# Substitutions in a minibinder against a Pseudomonadota response regulator

The target was a response regulator from Pseudomonadota: MPPLFHHWSRSMDNTKLRSEMLQAAHGGRGATVLIVDDEPTIRMLVTEMLEDSGYTAIEAADGPAGLKVLQSDCRIDLLVTDFALPGGLNGRQVVDTARVIRPDLKVLFITGYTEDVILRNGTLDMNMLVLTKPFSLRVLAKRIRSLIDA

The starting minibinder had this sequence: PPKPPLSEEEVKEAIKEIMKIKDKGKRKEELKKLVKRAIPGIGEEEIEKIFNSVPIEDEEDAEWIMLKLRRFYERELRQ

All structures and binding effects here are model predictions, and experiments might show otherwise.

## Helices 3 and 4 and their connecting loop

The first variant carried Leu69→Val in binder helix 4, and predicted affinity fell. Leucine had rested against target Leu45, whereas valine touched both Leu45 and Thr41. The added neighbour did not mean a better fit, perhaps because valine is shorter and its branched β-carbon suits a helix less well. The starting design remained the parent.

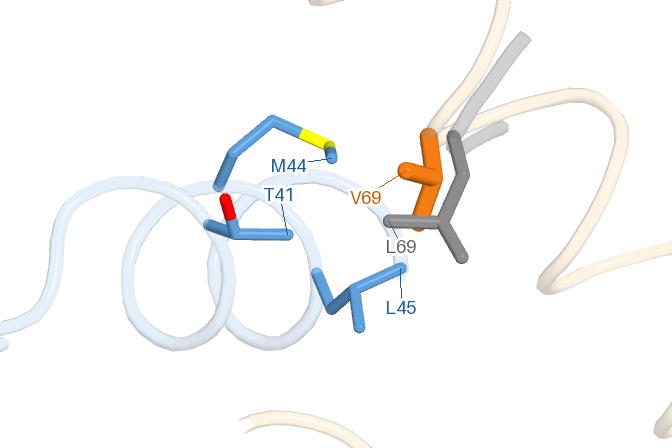
Leu69→Val, with the old side chain in gray, the new one in orange, and target Thr41, Met44 and Leu45 in blue. These views use one predicted model apiece and draw its polar contacts as dashes; the text follows the consensus of the predictions, so the two can differ.

Ser53→Phe with Lys68→Tyr had a strongly negative predicted effect. Binder Phe53 kept serine's contacts with target Ile42 and Lys133 and leaned on Phe135, but lost the backbone hydrogen bond to that residue. Binder Tyr68 gave up salt bridges to target Glu48 and Asp52, instead hydrogen-bonding to Asp52 and lying against Leu45, Glu48, Met49 and Leu137. The binder shifted, possibly to accommodate the rings, though neither substitution could be blamed individually.

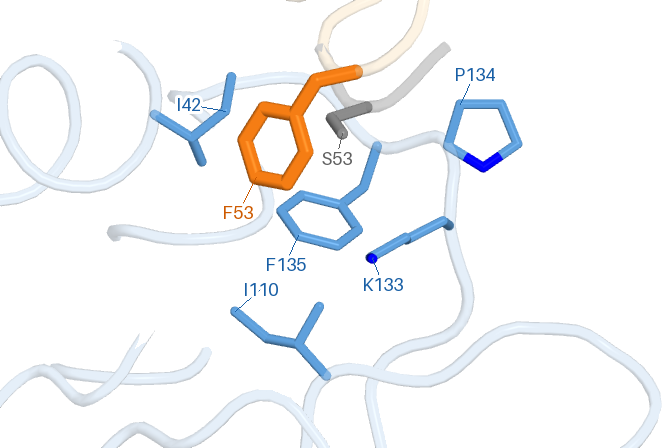
Ser53→Phe beside target Ile42, Lys133, Pro134 and Phe135.

With Phe72→Val alone, the binder was predicted to bind far worse. The phenylalanine had lain against target Met44, and the variant could no longer be placed reliably on the target. Methionine's flexible, sulfur-containing side chain pairs well with aromatic rings, and valine was probably too short to supply that contact.

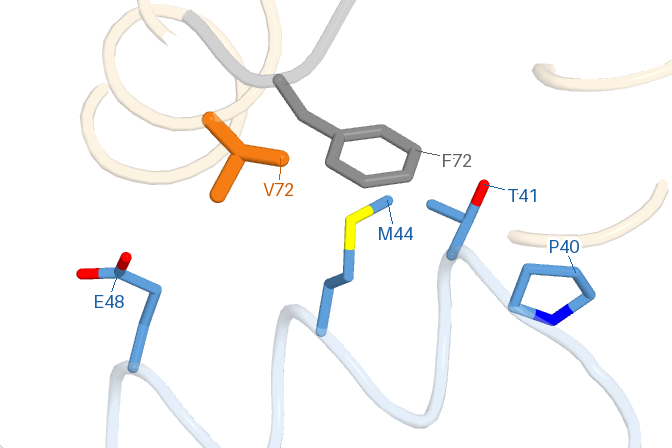
Phe72→Val with target Pro40, Thr41, Met44 and Glu48.

The next variant combined Asn52→Gln, Pro55→Leu and Asp58→Ile, and predicted affinity fell sharply. In the parent, Asn52 only grazed target Lys133 and Pro134, binder Pro55 sat against target Pro134 and Phe135, and binder Asp58 formed a salt bridge with target Arg138. The variant had no dependable bound arrangement, so its contacts could not reveal which substitution did the damage.

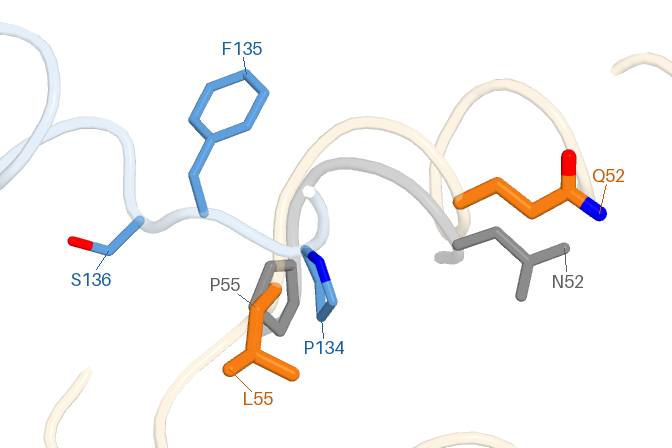
Pro55→Leu and Asn52→Gln, overlaid on the parent's pose, near target Pro134, Phe135 and Ser136.

Ile50→His, in helix 3, had a large negative predicted effect. Isoleucine had pressed against target Thr41, while the histidine variant's position on the target was uncertain. An aliphatic side chain can meet threonine's methyl group without needing hydrogen-bond partners, so a flat, polar imidazole may have been a mismatch in both shape and chemistry. The parent was still the starting design.

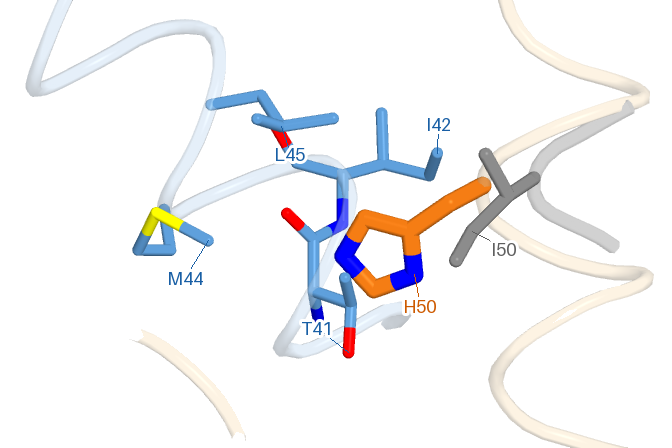
Ile50→His, overlaid on the parent's pose, with target Thr41, Ile42, Met44 and Leu45.

Ser53→Val, Asp61→Glu and Glu63→Val came together, and predicted affinity rose. Binder Val53 retained the contacts with target Ile42 and Lys133 and the backbone hydrogen bond to Phe135, while adding packing against Phe135. Binder Glu61 exchanged a salt bridge with target Arg138 for a hydrogen bond to the backbone of Leu137. Binder position 63 had no lasting contact before or after, and Val54 slipped off target Phe135.

A small hydrophobic residue at 53 plausibly suited its largely nonpolar surroundings, but its contribution was not isolated. All three substitutions passed into the new parent.

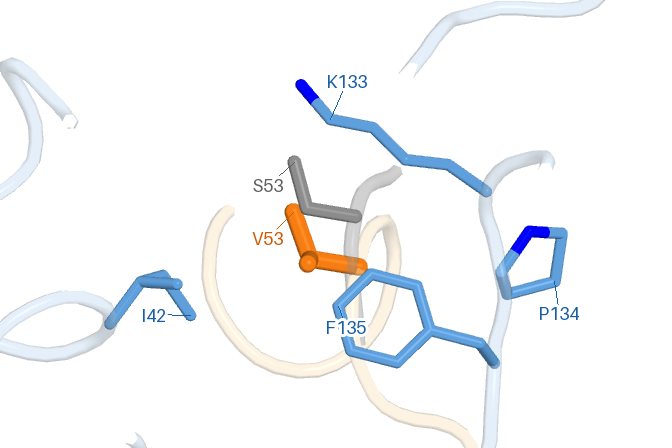
Ser53→Val among target Ile42, Lys133, Pro134 and Phe135.

Adding Ile50→Tyr, Val54→Glu and Ile65→Val gave a variant predicted to bind much worse. The parent's Ile50 had contacted target Thr41 and Ile42, its Ile65 had met target Leu45 and Leu137, and its Val54 had skimmed target Phe135 and Leu137. No trustworthy placement emerged for the variant. Extra bulk at 50, a charge beside hydrophobic residues at 54 or a cavity at 65 could each have contributed, and none was kept.

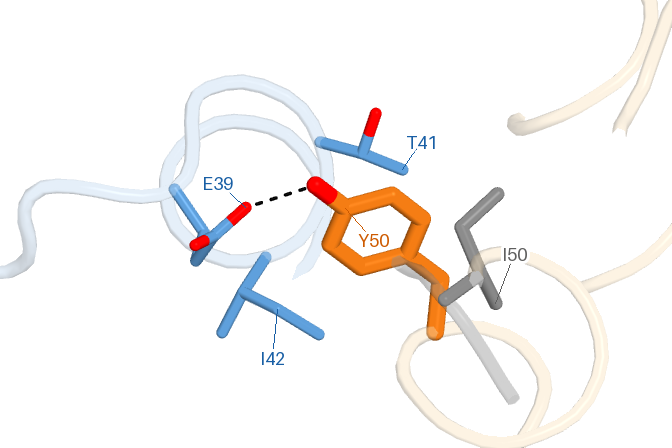
Ile50→Tyr next to target Glu39, Thr41 and Ile42.

For Val54→Ile with Phe72→Tyr, the predicted effect was positive. Binder Ile54 settled against target Leu137, which valine had hardly reached. Binder Tyr72 stayed on target Met44, although the parent's phenylalanine had also touched Pro40 and Thr41 of the target. The extra carbon at 54 may have filled a gap while the ring at 72 preserved the useful contact, but the effects could not be separated. This variant became the parent.

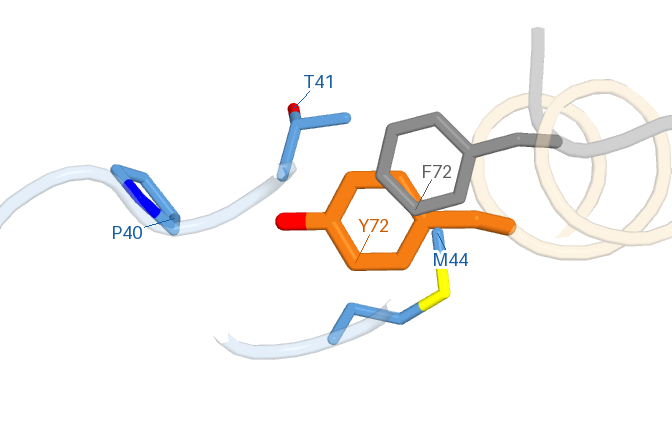
Phe72→Tyr alongside target Pro40, Thr41 and Met44.

## The loop and the start of helix 4

Pro55→Tyr raised predicted affinity. Like proline, tyrosine lay against target Pro134 and Phe135, but it also made a backbone-to-backbone hydrogen bond with Phe135. Proline has no amide hydrogen to donate, so the gain may have come more from the main chain than from the ring. Nearby, binder Ile54 gained contact with target Phe135 and binder Glu57 with target Ser136, while binder Trp64 lost touch with target Leu45. Tyr55 was carried forward.

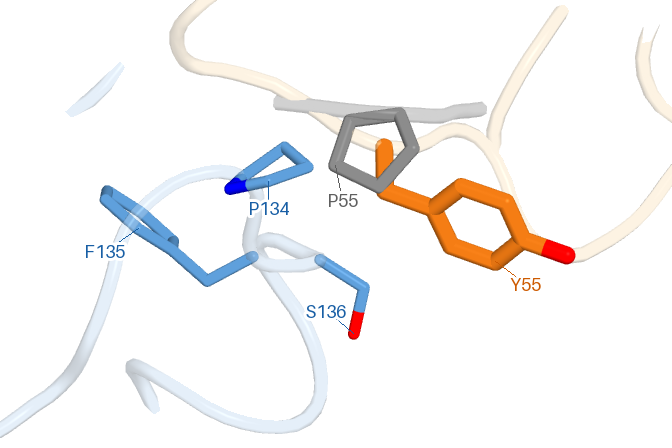
Pro55→Tyr with target Pro134, Phe135 and Ser136.

Glu57→Ala left predicted affinity about where it was. The glutamate had touched and hydrogen-bonded to target Ser136 and formed a salt bridge with Arg138, whereas alanine merely brushed Ser136. Those polar interactions apparently added little, perhaps because they only repaid the cost of displacing water. The parent kept Glu57.

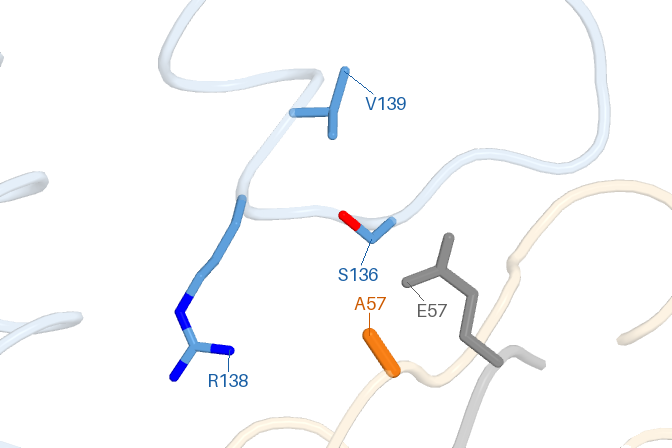
Glu57→Ala near target Ser136, Arg138 and Val139.

Together, Asp58→Glu, Glu60→Ser and Lys68→Asn had an essentially neutral predicted effect. Binder Glu58 lost the salt bridge to target Arg138, and binder Ser60 lost a marginal contact with target Phe5. Binder Asn68 still touched target Glu48 without the charge pairing, while binder Trp64 regained target Leu45. Unless the changes offset one another, neither salt bridge was essential. The parent stayed as it was.

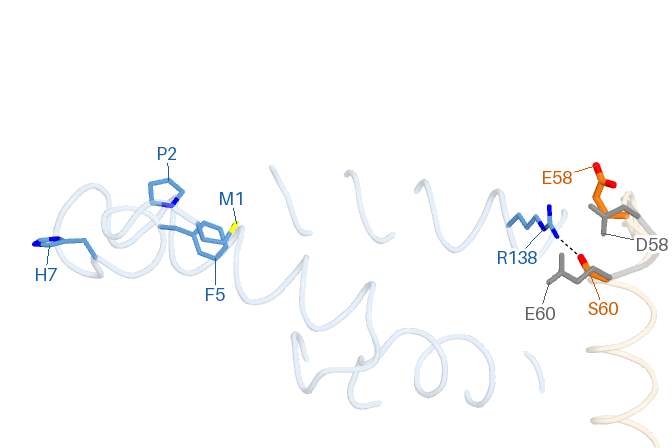
Glu60→Ser and Asp58→Glu with target Phe5, His7 and Arg138.

A variant with Tyr55→Phe, Glu61→Asp and Arg71→Lys was predicted to bind about as well as the parent. Binder Phe55 preserved the contacts with target Pro134 and Phe135, including the backbone hydrogen bond, suggesting that the hydroxyl was dispensable. Binder Asp61 left target Phe5 and the backbone of Leu137 and Arg138, forming instead a salt bridge with Arg138 and a hydrogen bond to the Leu17 backbone. Binder Lys71 lost arginine's salt bridge to target Glu48. None of these substitutions was retained.

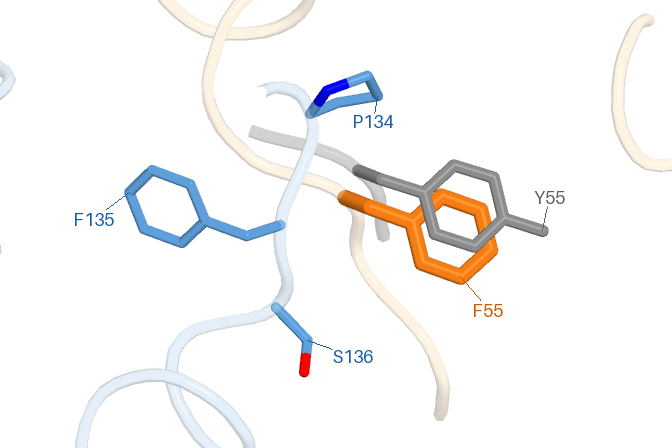
Tyr55→Phe beside target Pro134, Phe135 and Ser136.

Glu60→Leu made no appreciable difference to predicted binding and was not adopted. Glutamate had only glanced off target Phe5, and leucine made similarly faint contact with target Arg138. At this edge of the interface, a hydrophobic side chain seemed to find little surface to bury.

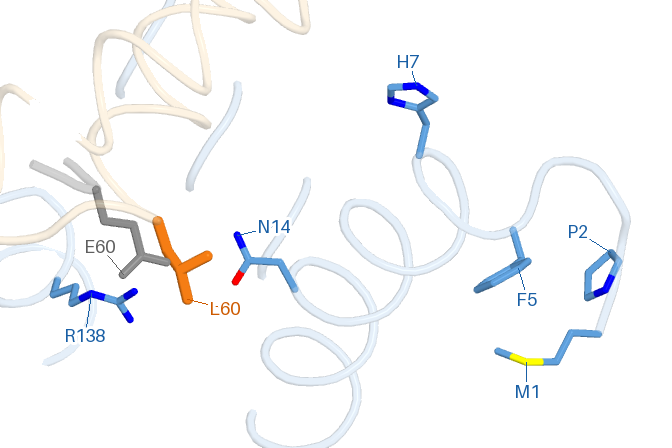
Glu60→Leu with target Phe5, His7, Asn14 and Arg138.

## The face of helix 4 and its neighbours

After Trp64→Tyr, predicted affinity was roughly unchanged. Tryptophan had contacted target Phe5, Glu48, Met49 and Leu137 and hydrogen-bonded to Asp52. Tyrosine kept the Leu137 and Asp52 interactions and formed hydrogen bonds to the target backbone at Glu48 and Met49. Both side chains combine an aromatic surface with a hydrogen-bond donor, which may explain why either served. Trp64 stayed in the parent.

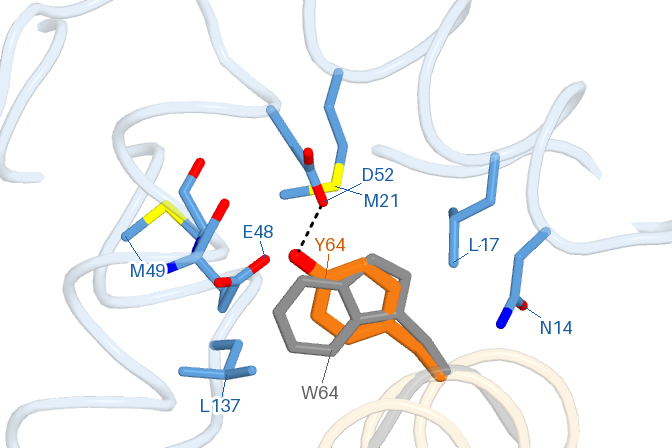
Trp64→Tyr, with the old binder overlaid on the new pose, near target Glu48, Met49, Asp52 and Leu137.

Pairing Tyr55→Lys with Glu60→Ser produced little predicted change. Binder Lys55 still lay along target Pro134 and Phe135 and kept the backbone hydrogen bond, while binder Ser60 scarcely reached target Arg138. This supported the idea that position 55 needed a backbone amide more than a ring. Leucine had offered that amide too, so its variant may have suffered from the accompanying substitutions or from leucine's own shape. The parent was unchanged.

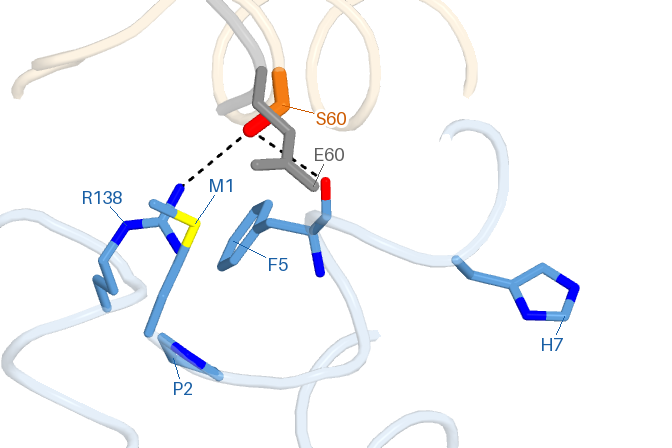
Glu60→Ser near target Phe5, His7 and Arg138.

With Val53→Trp, Glu60→Gln and Trp64→Asp, the binder was predicted to bind worse. Binder Trp53 kept valine's contacts and backbone hydrogen bond and reached further, to target Val46, Ile110 and Leu140. Binder Gln60 only grazed target Arg138, and binder Asp64 lost all of tryptophan's stable interactions. The binder shifted, separating its Ile54 from target Phe135 and its Ile65 from target Leu45, and breaking its Lys68 salt bridge to target Glu48.

Aspartate may have been repelled by target Glu48 and Asp52, or the bulk at 53 may have displaced the binder, as the earlier Phe53 variant also hinted. The variant was dropped.

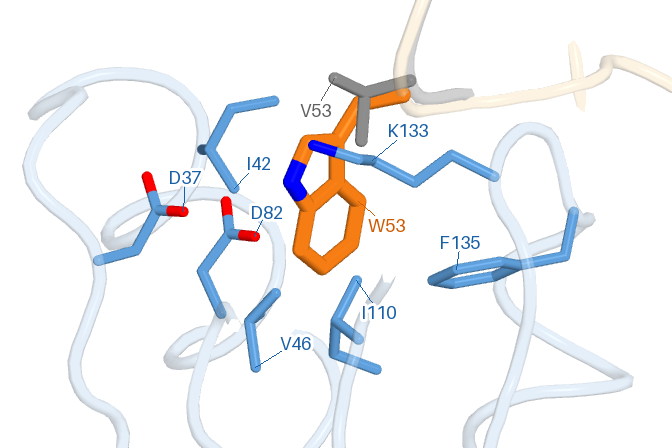
Val53→Trp among target Ile42, Val46, Ile110, Lys133 and Phe135.

The predicted effect of Glu60→Ala was about neutral, and the parent stood. Glutamate had been at the limit of contact with target Phe5, as alanine was with Phe5 and Arg138. Along with the leucine and serine variants, this suggested that binder position 60 contributed little.

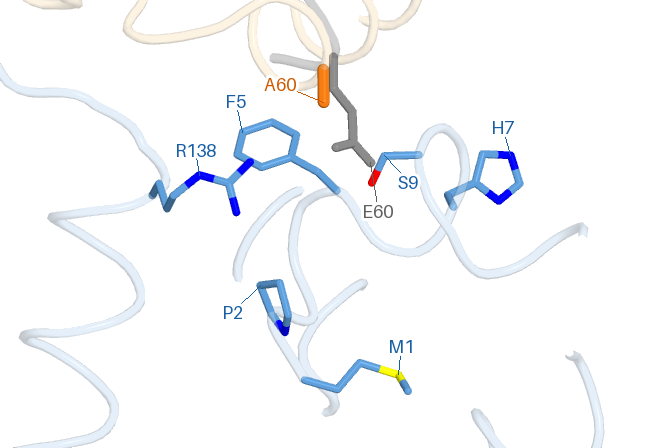
Glu60→Ala with target Phe5, His7, Ser9 and Arg138.

## The whole interface

The best design was the parent established by Pro55→Tyr, which also carried Ser53→Val, Val54→Ile, Asp61→Glu, Glu63→Val and Phe72→Tyr. It was predicted to bind far better than the start, with a confidently modelled interface.

Its sequence was: PPKPPLSEEEVKEAIKEIMKIKDKGKRKEELKKLVKRAIPGIGEEEIEKIFNVIYIEDEEEAVWIMLKLRRYYERELRQ

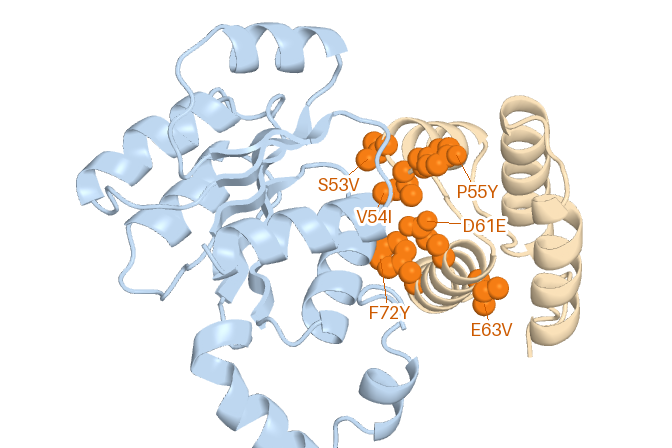
The final complex, with the target in pale blue, the binder in pale orange, and side chains that differ from the start as orange spheres.

The predictions favored a binder that combined close hydrophobic packing with backbone hydrogen bonds to target Phe135. Those bonds came from a compact Val53 and from position 55, where tyrosine, phenylalanine and lysine all provided the amide that proline lacked. Aliphatic side chains supplied much of the packing: binder Ile50 on target Thr41 and Ile42, binder Ile54 on target Phe135 and Leu137, and binder Ile65 and Leu69 on target Leu45. Aromatic residues were favored at binder position 72, against target Met44, and at 64, where tryptophan or tyrosine could also hydrogen-bond to target Asp52.

Salt bridges from binder positions 57, 58, 68 and 71 appeared more expendable, and position 60 was permissive. The clearest things to avoid were valine at 69 or 72 and histidine at 50, each of which lowered predicted affinity by itself. Less certainly, because they came with other substitutions, the predictions disfavored large rings at 50, 53 or 68 and acidic residues at 54 or 64.